# A nanobody against a bacterial VOC family protein

The starting design was a 116-residue nanobody that lay across strands and loops of a bacterial VOC family protein, using all three CDRs and part of its framework. Every structure and every effect on binding described here was computed, not measured in an experiment.

Target sequence: MAKKASVAGKRKLSPAKKTTAVKKKRTVKKVVVKSKRPSKPKKKVLTTPKGYSSVTPYLIIDKASKAIDYYQKIFGAKVVMRMEKPGGKIGHAELKIGDSKIMLADEFPDMGACSPRAFGGCAVSIHLYTKNVDDVVKRAVAGGAKLLMPVMDMFYGDRSGSIEDPFGHRWYISTHIEDVTPATMRKRAAELYAKKK

Starting nanobody: QVQLQESGGGLVQAGGSLRLSCVASGRISDFDAMVWFRQAPGKERKFVAAINGGSTKYAESVKGRFTISRDNAKNTVHLQMNSLKPEDTAVYYCHSSFYKSPLHYWGKGTQVTVSS

Predicted structure:
Amino acid sequence: MAKKASVAGKRKLSPAKKTTAVKKKRTVKKVVVKSKRPSKPKKKVLTTPKGYSSVTPYLIIDKASKAIDYYQKIFGAKVVMRMEKPGGKIGHAELKIGDSKIMLADEFPDMGACSPRAFGGCAVSIHLYTKNVDDVVKRAVAGGAKLLMPVMDMFYGDRSGSIEDPFGHRWYISTHIEDVTPATMRKRAAELYAKKK
Amino acid sequence: QVQLQESGGGLVQAGGSLRLSCVASGRISDFDAMVWFRQAPGKERKFVAAINGGSTKYAESVKGRFTISRDNAKNTVHLQMNSLKPEDTAVYYCHSSFYKSPLHYWGKGTQVTVSS
Repeated sequence: MAKKASVAGKRKLSPAKKTTAVKKKRTVKKVVVKSKRPSKPKKKVLTTPKGYSSVTPYLIIDKASKAIDYYQKIFGAKVVMRMEKPGGKIGHAELKIGDSKIMLADEFPDMGACSPRAFGGCAVSIHLYTKNVDDVVKRAVAGGAKLLMPVMDMFYGDRSGSIEDPFGHRWYISTHIEDVTPATMRKRAAELYAKKK
Repeated sequence: QVQLQESGGGLVQAGGSLRLSCVASGRISDFDAMVWFRQAPGKERKFVAAINGGSTKYAESVKGRFTISRDNAKNTVHLQMNSLKPEDTAVYYCHSSFYKSPLHYWGKGTQVTVSS
């Protein structure tokens, strides 16, 4: 049967197994291995939840459910969380765009939550990197965005365009095409803005 | 803070030329791009031409007829408009923004009228 019976003779009740009985050690024990369930009660809570960044924009939007549809279609956003209020309003939603998230909700003027249109414009622009800025900007405008700056190669190594979406929020959309050092950037700016002879 | 002032509009016969100017109160070297837009009566404001450093871009409807240029010493951007057509009739607006900034500055516009 087992020609290697001598191996089994070592029964190694596995030195590993006795060492697994950590509670036998002075340091151990920390209570320890008696139970796996409570092992989680002291789980260390991350100060930034997994999958989130230290900073996340929160947008107030008139007709936020339509904005979710727009951002899914144009930016490839994925709905992570969606909490509705009566009447189909969005109380809170979170969308993933690329490696980042945005949050959004419908207006709630009684609590001071108003969209950019209530302020005559938007003081914030969200910078979005994407693989194909030309396609995204073209589709955004076809879907009702206003073009603020046409897509062009910028001296600082991005191909960029700028839009105001149908809900009044502003997006600066880029495809990174060249890594440019600060020194090279300053040199290019000086050459491009110098008076031509 | 930054003010943009357009000039050079007016009435011109079809086939004629006009040169628009946009003077900035600040240094235009601080801007990402300078853009001309136009708005015909009852229509949305539409892109015409843009310049960013040495790069230029034109709307298809004006390509080959219009030329955008800049004079950094005078903080001025120009739009040379040749072979004008009645369809070019609009208020022309100068527009600018700072590097990646959400702040956008618009001039008051200058009227261009092309009669047939």

Residues are numbered sequentially along each chain, not by an antibody convention. The target's largely hydrophobic stretch from L147 to M154 met nanobody A33, V35, F37, F47, A50, N52 and K57. In CDR3, Y99 and K100 lay against target Y156, P102 covered target A123 to S125, and H104 rested on target L148 and R170. Nanobody S29 and N72 reached Y193, near the target's C-terminus. Each variant was made from, and compared with, the best design so far, called the parent sequence.

## CDR3 and the flanks of CDR2

The combination of N52I, P102L and H104S was predicted to be harmful. In the parent sequence, N52 lay against target M152 and M154, the backbone of P102 hydrogen-bonded to target R170, and H104 touched that arginine and target L148. The variant could not be placed reliably on the target, so its contacts were unknown and no single swap could be blamed.

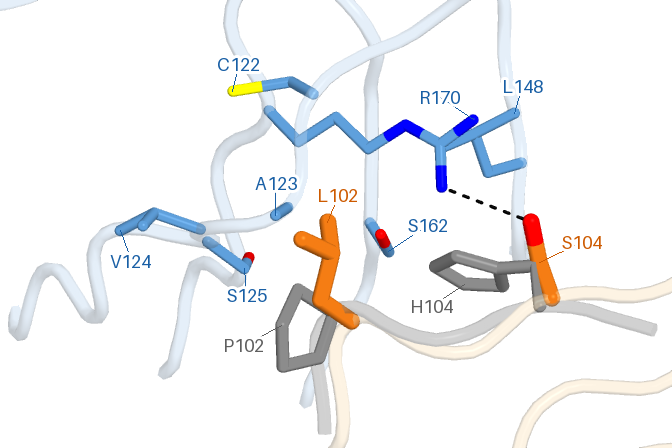
P102L and H104S beside target C122 to S125, L148, S162 and R170, with old side chains in gray, new ones in orange and target residues in blue. Only one of the repeated predictions is pictured each time, with dashes for its possible hydrogen bonds; only those that persist from model to model count as bonds in the text.

With I51D, in CDR2, computed binding went up, and the swap was carried forward. Neither isoleucine nor aspartate made a lasting contact with the target, so contacts did not explain the gain. An effect on loop shape, or a benefit from negative charge near a lysine-rich target, was possible.

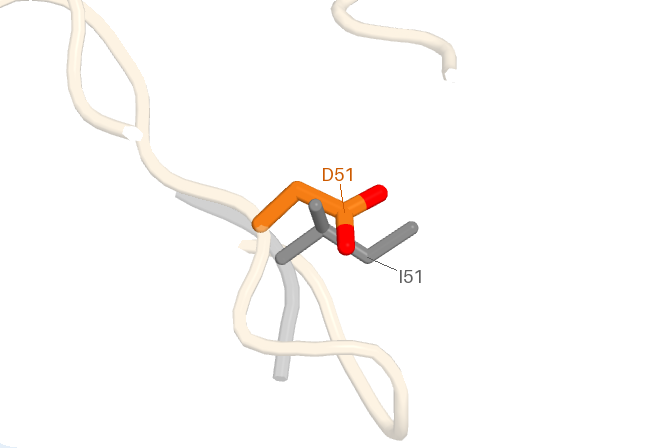
I51D, with no target residue near enough to be drawn.

F31D and D32I in CDR1, together with K57R in CDR2, were predicted to be severely damaging. Neither CDR1 residue had held a steady contact, whereas K57 had hydrogen-bonded to the backbone of target V151 and leaned on target M152, close to the like charge of target R159. Arginine kept that positive charge, and the CDR1 swaps may have reshaped their loop, but the lack of a dependable model of the complex left the cause open.

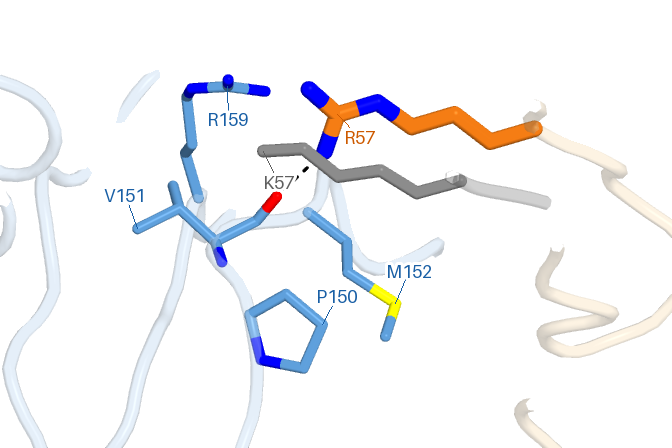
K57R beside target P150, V151, M152 and R159.

H95F, at the base of CDR3, sent computed binding sharply down. The histidine had only grazed target L148, and the variant had no trustworthy placement. The site may have lacked room for a larger, nonpolar ring, although the contacts could not establish this.

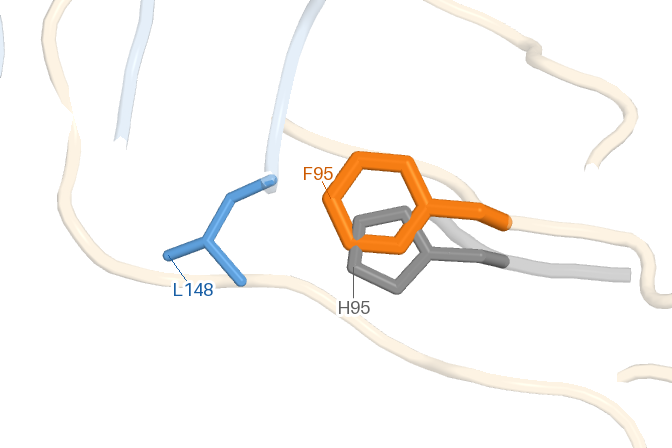
H95F beside target L148.

## The CDR2 turn and neighbouring CDR1

G54Y was predicted to be highly advantageous and entered the parent sequence. Glycine had merely brushed target L192, while tyrosine lay against target D153, M154, F155 and the helix residue R188. Nanobody S55 also gained a hydrogen bond to the backbone of target D153, H95 settled against target L148, and H104 hydrogen-bonded to target R170. The ring probably filled space between the target's hydrophobic stretch and its helix, where methionine, phenylalanine and arginine all offer good partners for an aromatic side chain.

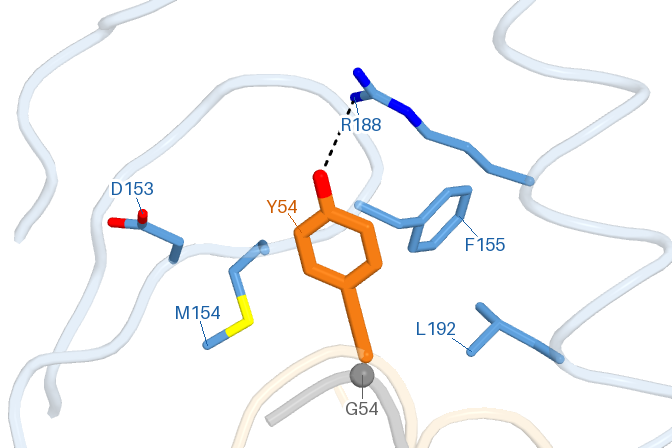
G54Y among target D153, M154, F155, R188 and L192.

The CDR1 swap D30H left computed binding essentially unchanged and was not kept. Aspartate had rested on target Y193, and histidine touched target L192 as well. Broader contact at this position brought no evident benefit.

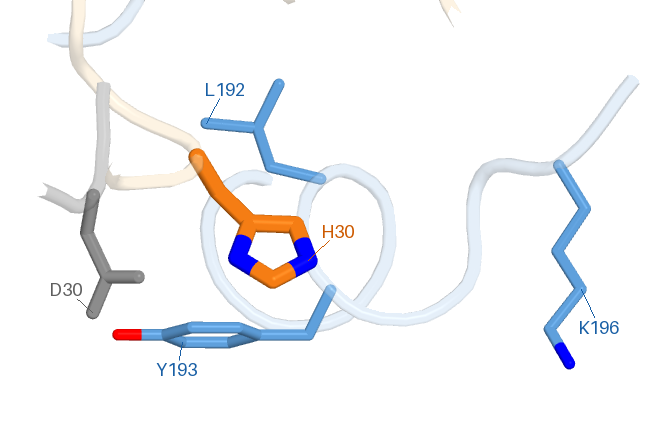
D30H beside target L192, Y193 and K196.

A33I, in the same loop, was predicted to be helpful and was retained. Like alanine, isoleucine sat against target M149, but it offered the methionine more hydrocarbon surface. The surrounding contacts shifted too: nanobody S29 met target K196, D32 formed a salt bridge with that lysine, and Y99 reached target M154. Meanwhile, nanobody D30 left target Y193, and F31 left target F155 and L192. The gain could have come from a snugger fit, from this rearrangement, or from both.

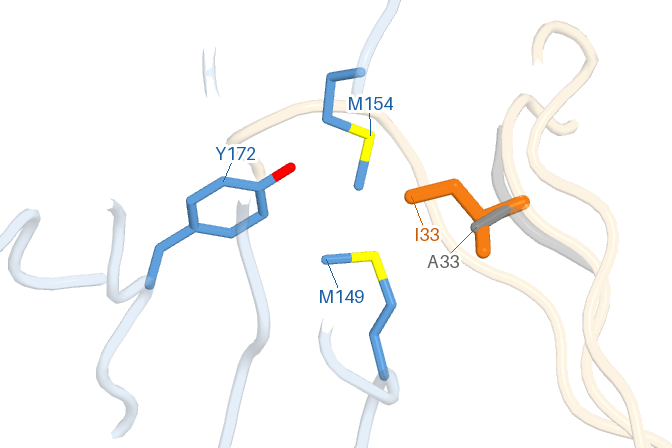
A33I beside target M149, M154 and Y172.

When D51K reversed the charge at position 51, computed binding fell steeply. Both side chains only skimmed target M152. Although nanobody I33 gained contact with target M154, S29 and D32 lost their hold on target K196, and N52 parted from target M152. Aspartate had outperformed isoleucine and now lysine, which suggested that this position acted indirectly, through charge or loop shape.

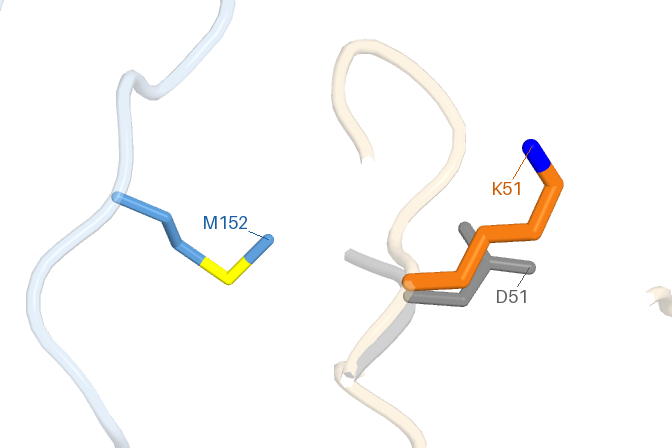
D51K beside target M152.

The reversion Y54G was predicted to be very harmful. Glycine kept none of the tyrosine's packing against target D153, M154, F155 and R188. The nanobody also lost the D32 salt bridge and the hydrogen bonds from S55 and N72 to the target backbone, and new contacts at its F31 and I33 did not compensate. Adding and removing the tyrosine thus gave consistent evidence that it anchored the modelled interface.

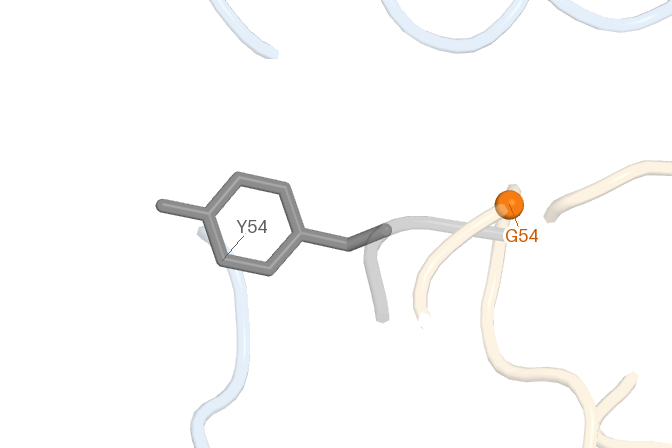
Y54G, with the old binder laid onto the new pose and no target residue near enough to be drawn.

## CDR2 and the target's C-terminal helix

G53Y, T56V and K57V together raised computed binding, and all three passed into the parent sequence. Y53 kept the glycine's backbone hydrogen bond to target K195 and added packing against target L192, K195 and K196, whose long aliphatic segments can support a ring. Nanobody position 56 remained at the fringe of target M152. V57 gave up the lysine's hydrogen bond to target V151, but lay on target P150 and M152 and removed a positive charge from beside target R159. Elsewhere, nanobody N52 lost target M154 and H95 lost target L148. Added packing and relief of repulsion were both plausible causes, though neither was isolated.

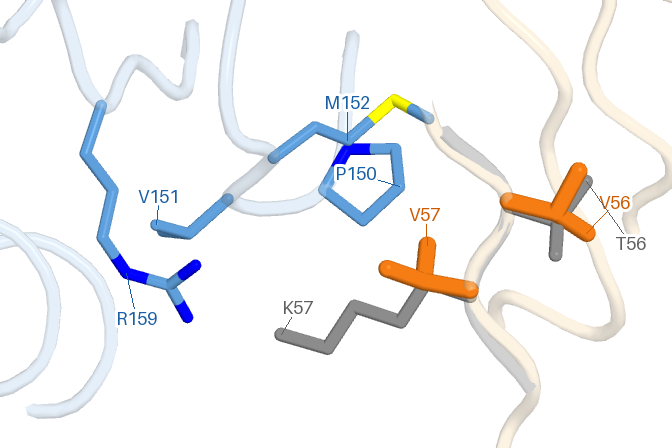
K57V and T56V beside target P150, V151, M152 and R159.

A variant carrying Y53K, Y54N and V57L was predicted to be damaging. K53 lost the tyrosine's packing on the helix and brought a like charge near target K196. N54 touched target F155 and hydrogen-bonded to the backbone of target D153, but no longer reached target M154 or R188. L57 kept the same partners as valine. The nanobody's D32 salt bridge and its S55 and N72 hydrogen bonds also disappeared. Loss of the rings seemed the likeliest explanation, although the swaps were not tested separately.

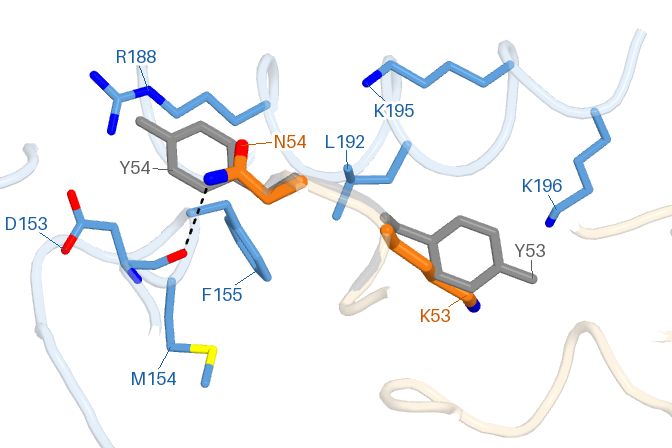
Y54N and Y53K among target D153 to F155, R188, L192, K195 and K196.

V56I was predicted to be harmless but offered no gain, so valine stayed. Valine had scarcely reached target M152, and isoleucine made no persistent contact, as would be expected for a side chain largely outside the interface.

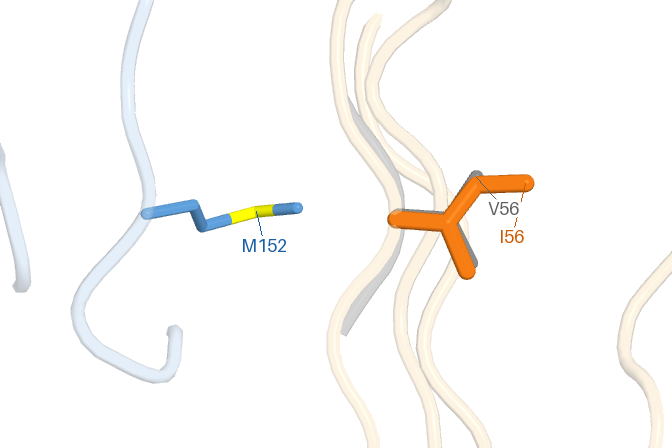
V56I beside target M152.

With D32E, Y53E and H104Y, computed binding went far down. E32 kept the aspartate's charge but not its salt bridge to target K196. E53 paired with that lysine instead and retained the backbone hydrogen bond to target K195, while losing the ring's packing. Y104 stayed on target L148 but exchanged the histidine's contacts with target R170 for a hydrogen bond to target S162. The new polar contacts apparently did not repay the combined losses, and each swap's share was unknown.

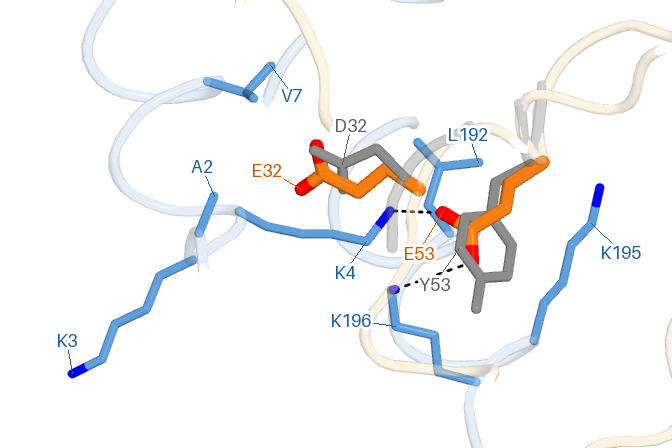
Y53E and D32E with target L192, K195 and K196 and the target's N-terminal A2, K3, K4 and V7.

## CDR3 and CDR2 against the target's loops

Y99R, in CDR3, was predicted to be harmful. Tyrosine had nestled among target M154, F155, Y156 and L192, whereas arginine made only glancing contact with target Y172. Nanobody K100 also lost its backbone hydrogen bond to target Y172, and S29 left target K196, although F47 gained target L147. This hydrophobic patch probably suited an aromatic ring better than a charged group that is costly to remove from water.

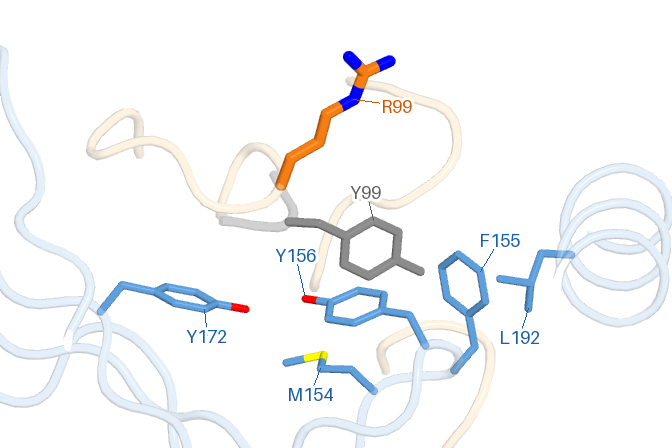
Y99R among target M154, F155, Y156, Y172 and L192.

Further along CDR3, P102S was predicted to be tolerated, with no clear change, and the parent sequence kept proline. Proline had covered target A123, V124 and S125. Serine still touched target S125, preserved the backbone hydrogen bond to target R170 and added a hydrogen bond to the backbone of target A123. That polar contact may have offset the reduced packing.

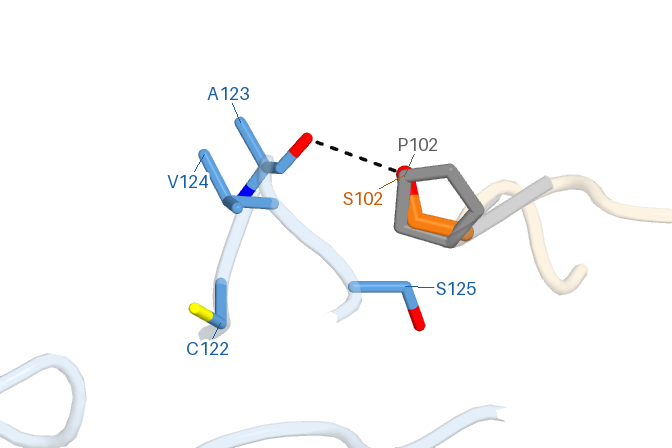
P102S beside target C122, A123, V124 and S125.

Back in CDR2, S55W lowered computed binding and was not adopted. Serine's hydrogen bond to the backbone of target D153 gave way to tryptophan packing on target D153, M154 and F155. Neighbouring nanobody Y54 lost target D153 and M154, instead touching target L192 and hydrogen-bonding to the backbone of target R188, while V57 lost target P150. The tryptophan appeared to compete for a surface that the tyrosine already covered.

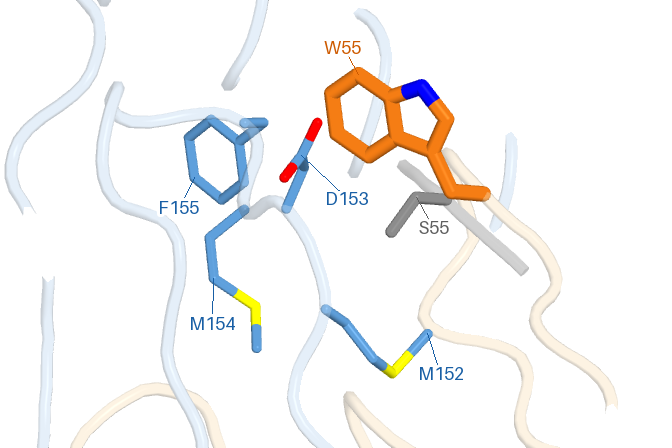
S55W beside target M152, D153, M154 and F155.

## The interface as a whole

The best design carried A33I, I51D, G53Y, G54Y, T56V and K57V. Its computed binding was far better than that of the starting design, and its interface was modelled with confidence.

Final nanobody: QVQLQESGGGLVQAGGSLRLSCVASGRISDFDIMVWFRQAPGKERKFVAADNYYSVVYAESVKGRFTISRDNAKNTVHLQMNSLKPEDTAVYYCHSSFYKSPLHYWGKGTQVTVSS

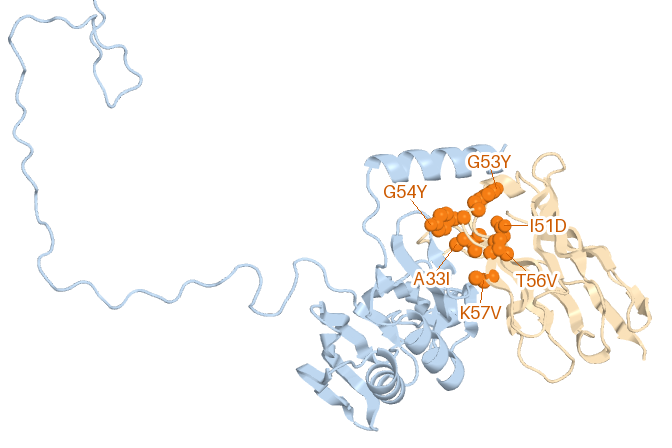
The whole final complex, with the target in pale blue, the nanobody in pale orange and side chains that differ from the start as orange spheres.

The predictions favored a binder with aromatic rings around target M154, F155 and the nearby helix. Tyrosine at nanobody position 54 had the strongest support, followed by tyrosine at 99, while support for tyrosine at 53 came only from combined swaps. Along target L147 to M152, the favored binder surface was nonpolar: isoleucine at 33 and, as part of a group, valine at 57, alongside the unvaried V35, F37, F47 and A50.

Polar contacts completed the modelled fit, with nanobody D32 facing target K196, a small hydrogen-bonding S55 facing target D153, and H104 facing target R170. Aspartate was preferred at nanobody position 51 despite its minimal contact, and positions 30, 56 and 102 accepted the alternatives tried. The predictions argued against lysine at 51, glycine at 54, tryptophan at 55, phenylalanine at 95 and arginine at 99, and, less certainly, against replacing the ring at 53 with a charge of either sign.